Client: Which surface of the target, a META domain-containing protein from Flavobacterium, does this nanobody cover?

Consultant: It covers several strands and their adjoining loops, where hydrophobic side chains lie among aspartates and an arginine. Every structure and binding verdict here comes from computation rather than experiment.

Client: The target sequence is: MKKLIVLFILVLISSCKSGKPAEPQFTKTGALDGNWVLEFVSGGDMQTLYPGNAPTLFVDLKQNRASGKNGCNNYSGPITVVGNRLNFSENMISTKMFCPGEGEKTYMNAIQKVNAFDIGTDGKLVLISGDIVVMRFVKN

The starting nanobody is: QVQLQESGGGLVQAGGSLRLSCAVSGITFSEAVMYWYRQAPGKQRELVAIIGSNGRAYYADSAKGRFTISRDNTKNTVYLQMDNLKPEDTAVYYCNASRGSDDYWGQGTQVTVSS

The predicted pose of the binder on its target:
């Protein structure tokens, strides 16, 4: 008697079907993997922050690691990827070359805010905090 | 061939609202990622909002909670609803359509928010 009532209550989860599944414009889970070049970061202007080469992101999903250039120094560290959720470790490591300007600090602060990603039909990667765009990349 | 035409800009008092439209022709609109950007005098162009082909929307921090991007694929039009406008929102607003490696810009529409 009691077990059947609990099971029938759980069947009502089918009424939540009107929401589209989280189907981002990814072609596949592995679409995040590979080399990316930054074209937008929240909190600054790209030309002012990165007058030389733009920062880069290399994603290695086999190792669950990210690496690249942060505008000046090389950085690397663990990432966590589950579905479209993405987090960069708070223990990201970088080389320690002296660098004037705000570019490195802006980049490293931005990746710490990220909790998700999406890739649209334009092939661009957006890194997201909630529904806020933190960063956008183009494939290299 | 490809045309993006913004409209709906103008002069508005602080705290007011405007709705921008961008009509798109010459591409398969339903497959495009649509963007709104803005450029204030003396500043660089900045991202405001993104809406993917699947209708998922993302916002710059400055727009969160006040602006809403939407699209109507039957009218090939993207919208930006701007509420609780501030003088800092004064800028030329541009729509952008992106699909694969293709990237198209509108001419822009002026938004002026008076104090």

How are mutations compared?

Consultant: Each round mutates the template, meaning the best nanobody so far, and is judged against it. Numbering is sequential along each chain, not an antibody scheme.

Client: What does p.Tyr35Glu do in CDR1?

Consultant: It is predicted to be neutral, so the template stays. Tyr35 hydrogen-bonds to the target's Asp122 and rests against its Arg136. Glutamate forms a salt bridge with Arg136 but puts like charge near Asp122. The binder's Leu47 and Ile50 also lose contact with target Val133, and its Ser98 loses a hydrogen bond to Asp122. Gains and losses appear to cancel.

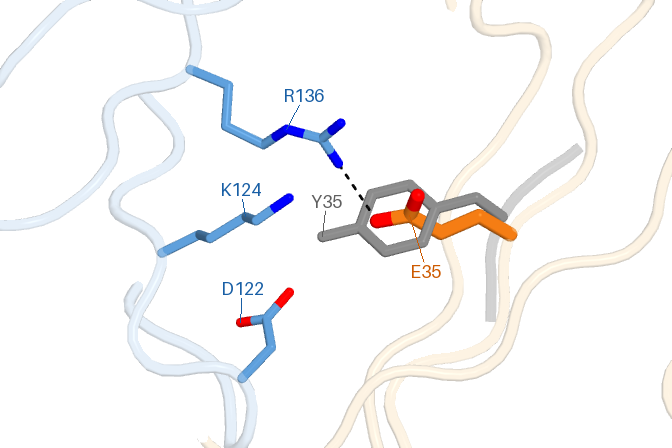
The p.Tyr35Glu site, with the old side chain gray, the new one orange, and target Asp122, Lys124 and Arg136 blue. These views use one predicted model apiece and draw its polar contacts as dashes; only those that persist from model to model count as bonds in the text.

Client: And p.Tyr58Lys, in CDR2?

Consultant: Predicted binding is far weaker. Tyr58 hydrogen-bonds to the target's Asp118 and lies against that residue, Ile128, Asp131 and Val133. With lysine, no reliable binding arrangement emerges. A positive charge might seem suited to the aspartates, but a flexible chain probably cannot replace the broad ring.

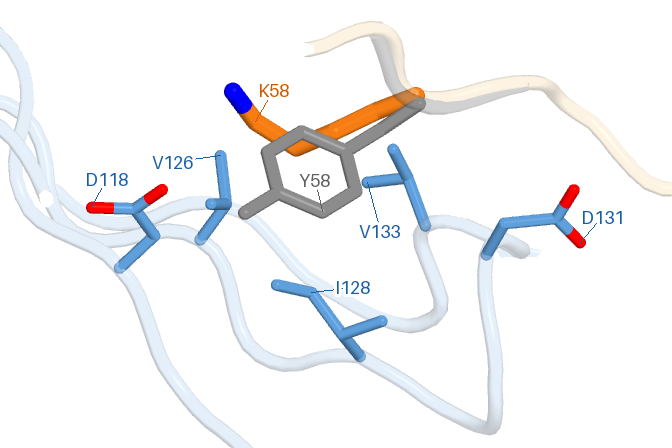
The p.Tyr58Lys variant laid onto the template's pose, near target Asp118, Ile128, Asp131 and Val133.

Client: What about p.Tyr58Phe?

Consultant: It too is predicted to be strongly deleterious, and the nanobody's placement becomes uncertain. Phenylalanine retains the ring and lacks only the hydroxyl, which suggests that the hydrogen bond to target Asp118 is important.

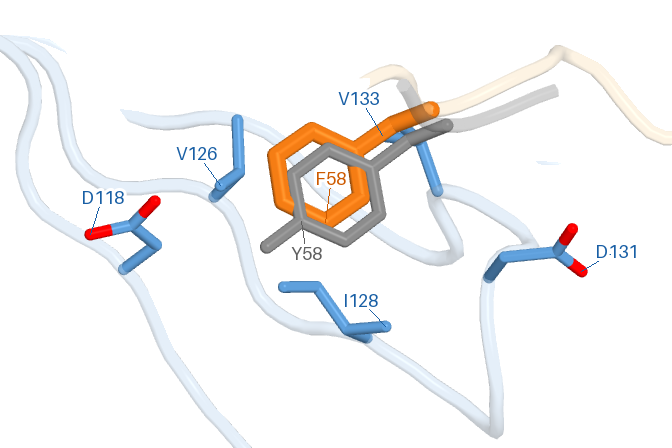
A close-up of p.Tyr58Phe with target Asp118, Ile128, Asp131 and Val133.

Client: How does the same substitution fare in CDR1, as p.Tyr35Phe?

Consultant: That variant is much less likely to bind, by the model, and has no dependable pose. Phenylalanine cannot hydrogen-bond to target Asp122. Since glutamate is tolerated, the position seems to need a polar group for the Asp122 and Arg136 pair more than it needs a ring.

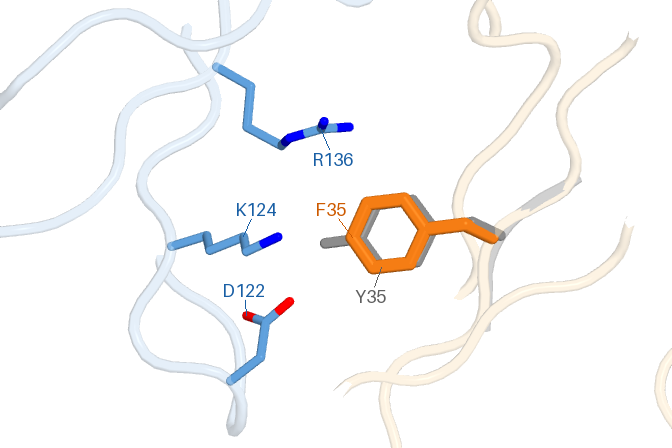
The p.Tyr35Phe variant superimposed on the template's pose, beside target Asp122, Lys124 and Arg136.

Client: What happens with p.Tyr58Val?

Consultant: It is predicted to diminish binding sharply, leaving the docking unresolved. Valine is hydrophobic, like the target's Ile128 and Val133, but it is short and offers Asp118 no hydrogen bond. Taken with lysine and phenylalanine, this points to a need for both ring and hydroxyl.

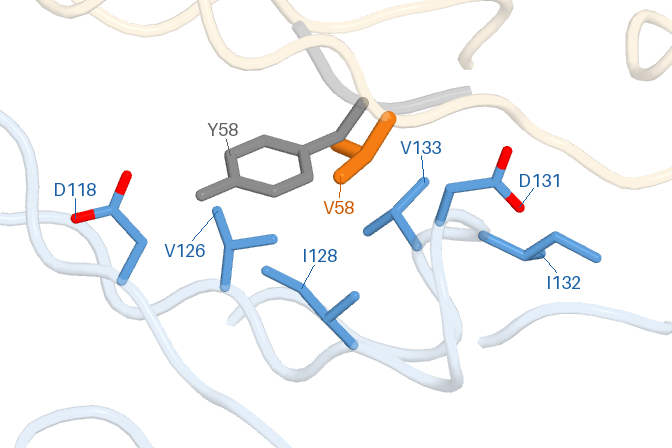
The p.Tyr58Val site among target Asp118, Ile128, Asp131 and Val133.

Client: How about p.Ile50Leu, in CDR2?

Consultant: It is predicted to boost binding, and it joins the template. Ile50 sits against the target's Val133, whereas leucine only grazes it, so the contacts do not explain the gain. Moving the side chain's branch point may help neighbouring residues settle, but that is conjecture.

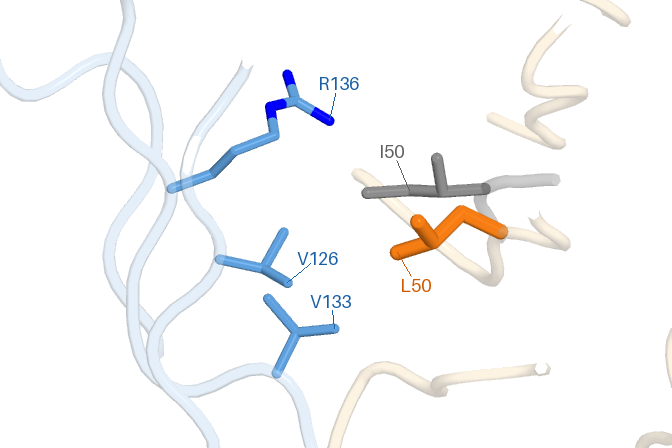
A close-up of p.Ile50Leu with target Val126, Val133 and Arg136.

Client: With Leu50 in place, what does p.Tyr35Gly do?

Consultant: This variant is predicted to bind far worse. Tyrosine reaches both Asp122 and Arg136 on the target, while glycine makes no lasting contact. That fits the idea that this position needs a side chain with reach and a polar tip.

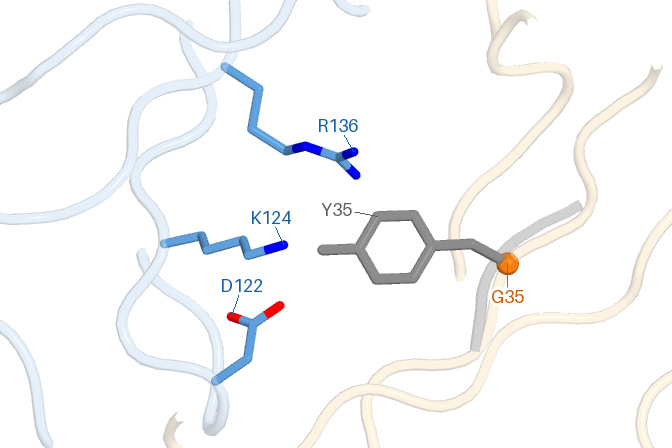
The p.Tyr35Gly site facing target Asp122, Lys124 and Arg136.

Client: And p.Ser53Tyr, in CDR2?

Consultant: Predicted binding is much weaker. Ser53 hydrogen-bonds to the target's Gln25 in the starting design, but in the current template it just brushes Thr121. With tyrosine, the model cannot place the nanobody with any certainty. A large ring may crowd the nearby target loops, though so light a contact says little about the cause.

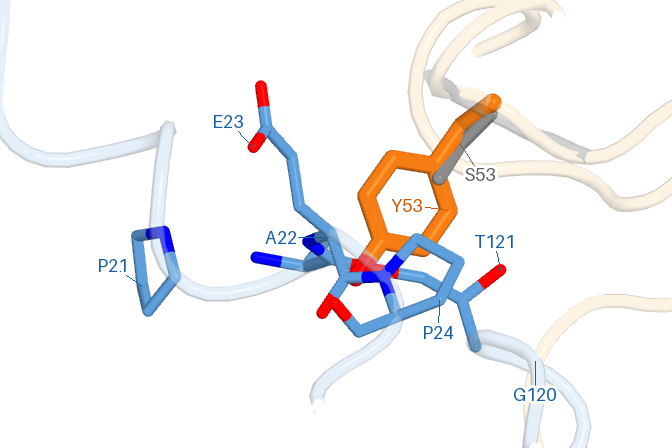
The p.Ser53Tyr variant laid onto the template's pose, near target Pro24, Gly120 and Thr121.

Client: What comes of p.Tyr59His, also in CDR2?

Consultant: It is predicted to be highly deleterious, with no trustworthy pose. Tyr59 makes backbone-to-backbone hydrogen bonds with the target's Asp131 and Val133. Histidine has the same backbone, so those bonds alone do not account for the result. Perhaps the tyrosine side chain holds this stretch of the binder in shape for pairing.

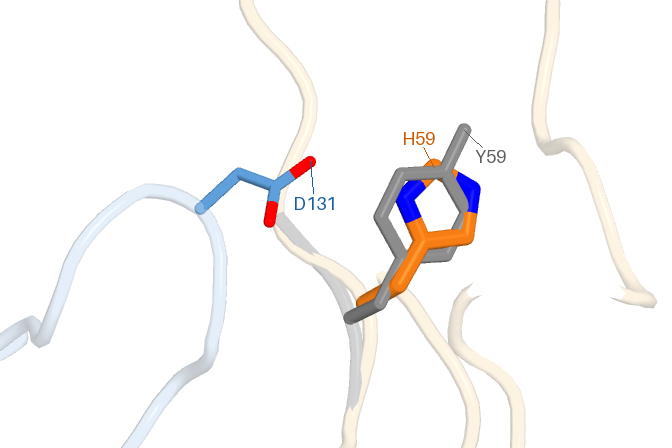
The p.Tyr59His variant overlaid on the template's pose, next to target Asp131.

Client: In CDR3, what is the effect of p.Ser98Ala?

Consultant: Predicted binding is stronger, and Ala98 is carried forward alongside Leu50. Serine both touches the target's Asp122 and hydrogen-bonds to it. Alanine keeps the contact without the bond, and the binder's Val33 gains a contact with target Thr121. A snug fit against this loop may be worth more than the hydrogen bond.

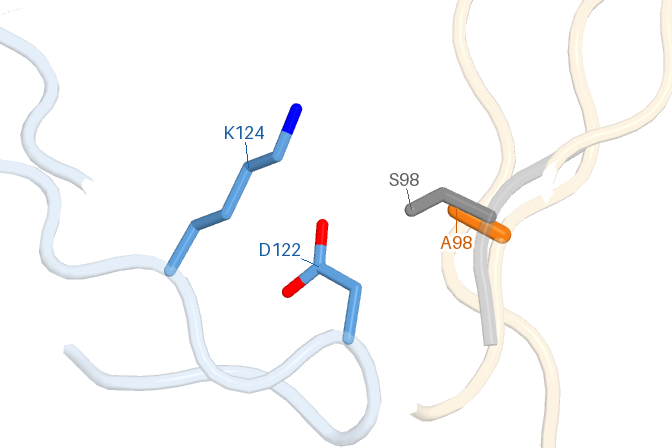
A close-up of p.Ser98Ala with target Asp122 and Lys124.

Client: What about p.Val33Tyr, in CDR1?

Consultant: It is predicted to diminish binding greatly. Val33 nestles against the target's Gly120, Thr121 and Asp122, whereas the tyrosine variant finds no convincing pose. The valine already lies close to that loop, so there is probably no room for a ring.

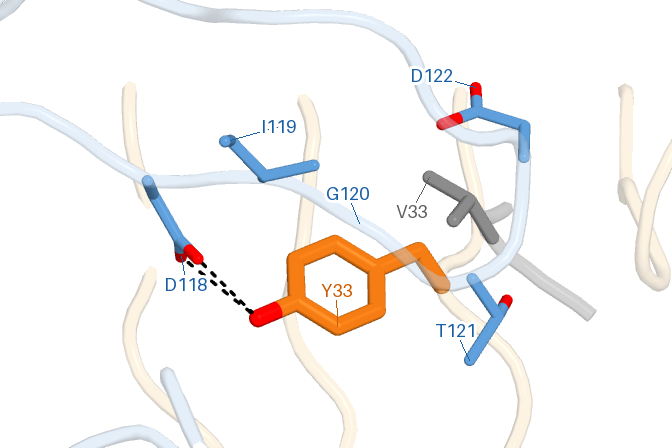
The p.Val33Tyr site beside target Gly120, Thr121 and Asp122.

Client: And p.Ala98Glu?

Consultant: The nanobody becomes far less likely to bind, by the model. Ala98 rests against the target's Asp122, but the glutamate variant docks differently, with Glu98 contacting target Lys69 and forming a salt bridge to it. A longer, negative side chain probably sits badly beside Asp122, and the new bridge does not appear to compensate.

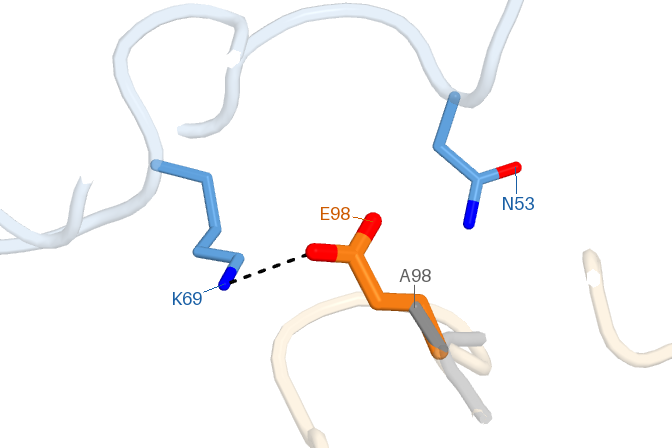
The p.Ala98Glu site near target Asn53 and Lys69, with the old binder laid onto the new pose.

Client: How does p.Arg99Tyr fare, next along CDR3?

Consultant: It is predicted to bind much worse, and its pose is in doubt. Arg99 only skims the target's Thr121 and Asp122, so direct contacts explain little. Its positive charge may complement this acidic surface, or it may help shape CDR3.

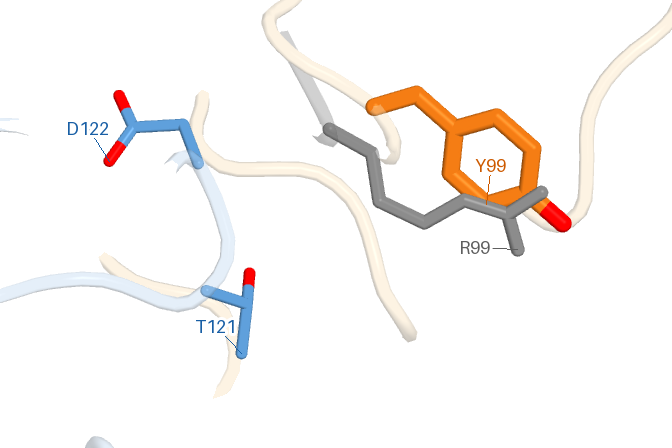
A close-up of p.Arg99Tyr with target Thr121 and Asp122.

Client: What does p.Asn54Tyr do in CDR2?

Consultant: Predicted binding falls steeply. Asn54 makes only glancing contact with the target's Pro24, Gln25 and Asp118, yet with tyrosine no settled arrangement appears. Asparagine often suits tight turns, so a bulky replacement might distort the loop, but the contacts cannot establish that.

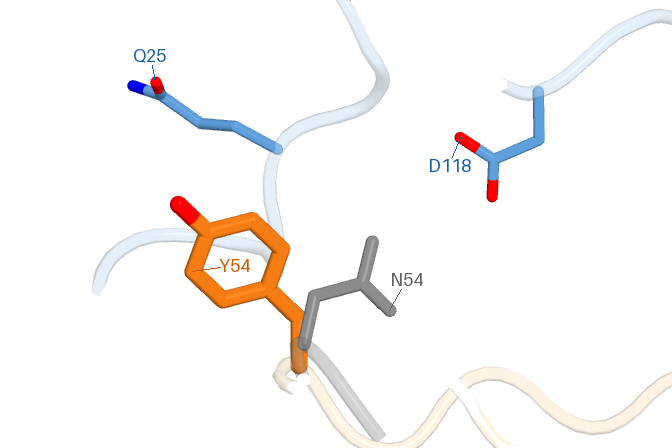
The p.Asn54Tyr variant set onto the template's pose, near target Gln25 and Asp118.

Client: And p.Gly52Leu, in the same loop?

Consultant: It is predicted to be beneficial, and it enters the template. Gly52 has no persistent target contact, while leucine lies against the target's Asp118 and Gly120. The binder's Arg56 also regains the salt bridge to Asp118 that it has in the starting design. Leucine seems to fill an empty space and may steady CDR2.

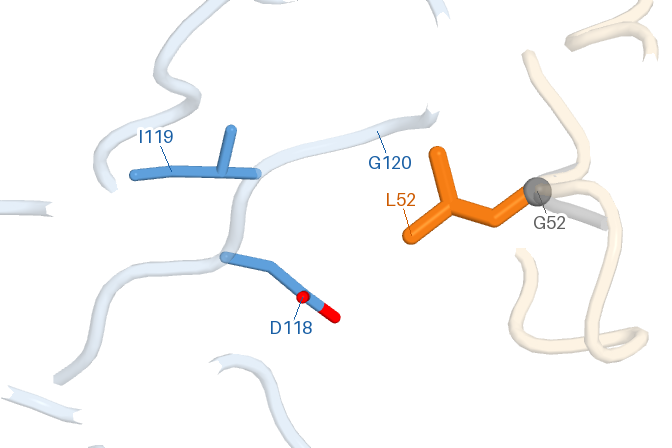
The p.Gly52Leu site with target Asp118, Ile119 and Gly120.

Client: Which design is best overall?

Consultant: The one combining p.Ile50Leu, p.Gly52Leu and p.Ser98Ala. It is predicted to bind far better than the starting nanobody, with a confidently modelled interface.

Its sequence is: QVQLQESGGGLVQAGGSLRLSCAVSGITFSEAVMYWYRQAPGKQRELVALILSNGRAYYADSAKGRFTISRDNTKNTVYLQMDNLKPEDTAVYYCNAARGSDDYWGQGTQVTVSS

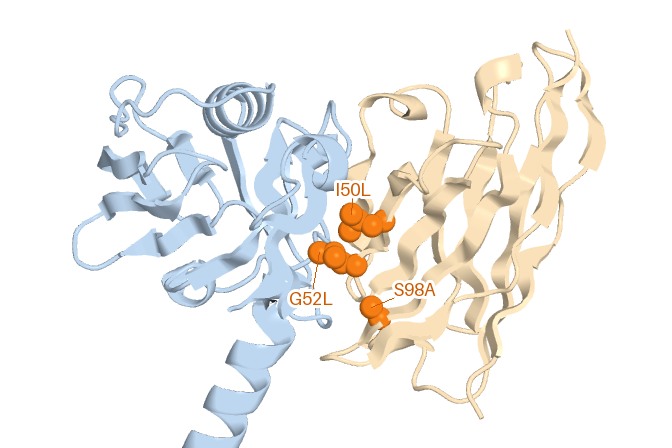
The whole final complex, with the target pale blue, the binder pale orange, and side chains that differ from the start as orange spheres.

Client: So what does this target want from a binder?

Consultant: The predictions favor tyrosine at binder position 58, with its hydroxyl on target Asp118 and its ring against Val126, Ile128 and Val133. At binder position 35 they favor a long, polar side chain for target Asp122 and Arg136; tyrosine serves, and glutamate is tolerated. Tyr59 is worth keeping where the binder's backbone pairs with target Asp131 and Val133.

Along the target's Gly120 to Asp122 stretch, they favor compact nonpolar residues, the binder's Val33 and Ala98. Leucine is preferred at binder position 50, and at 52, where it meets target Asp118 and Gly120.

Other modelled contacts go untested by mutation. The binder's Arg56 and Lys64 form salt bridges with target Asp118 and Asp131 respectively, its Tyr37 hydrogen-bonds to Arg136, its Leu47 covers Phe40 and Val133, and the backbones of its Glu31 and Gly100 bond to Thr121.

The predictions argue against phenylalanine or glycine at binder position 35, lysine, phenylalanine or valine at 58, histidine at 59 and glutamate at 98. They also disfavor tyrosine at 33, 53, 54 and 99, so a lightly contacting position does not necessarily welcome a large ring.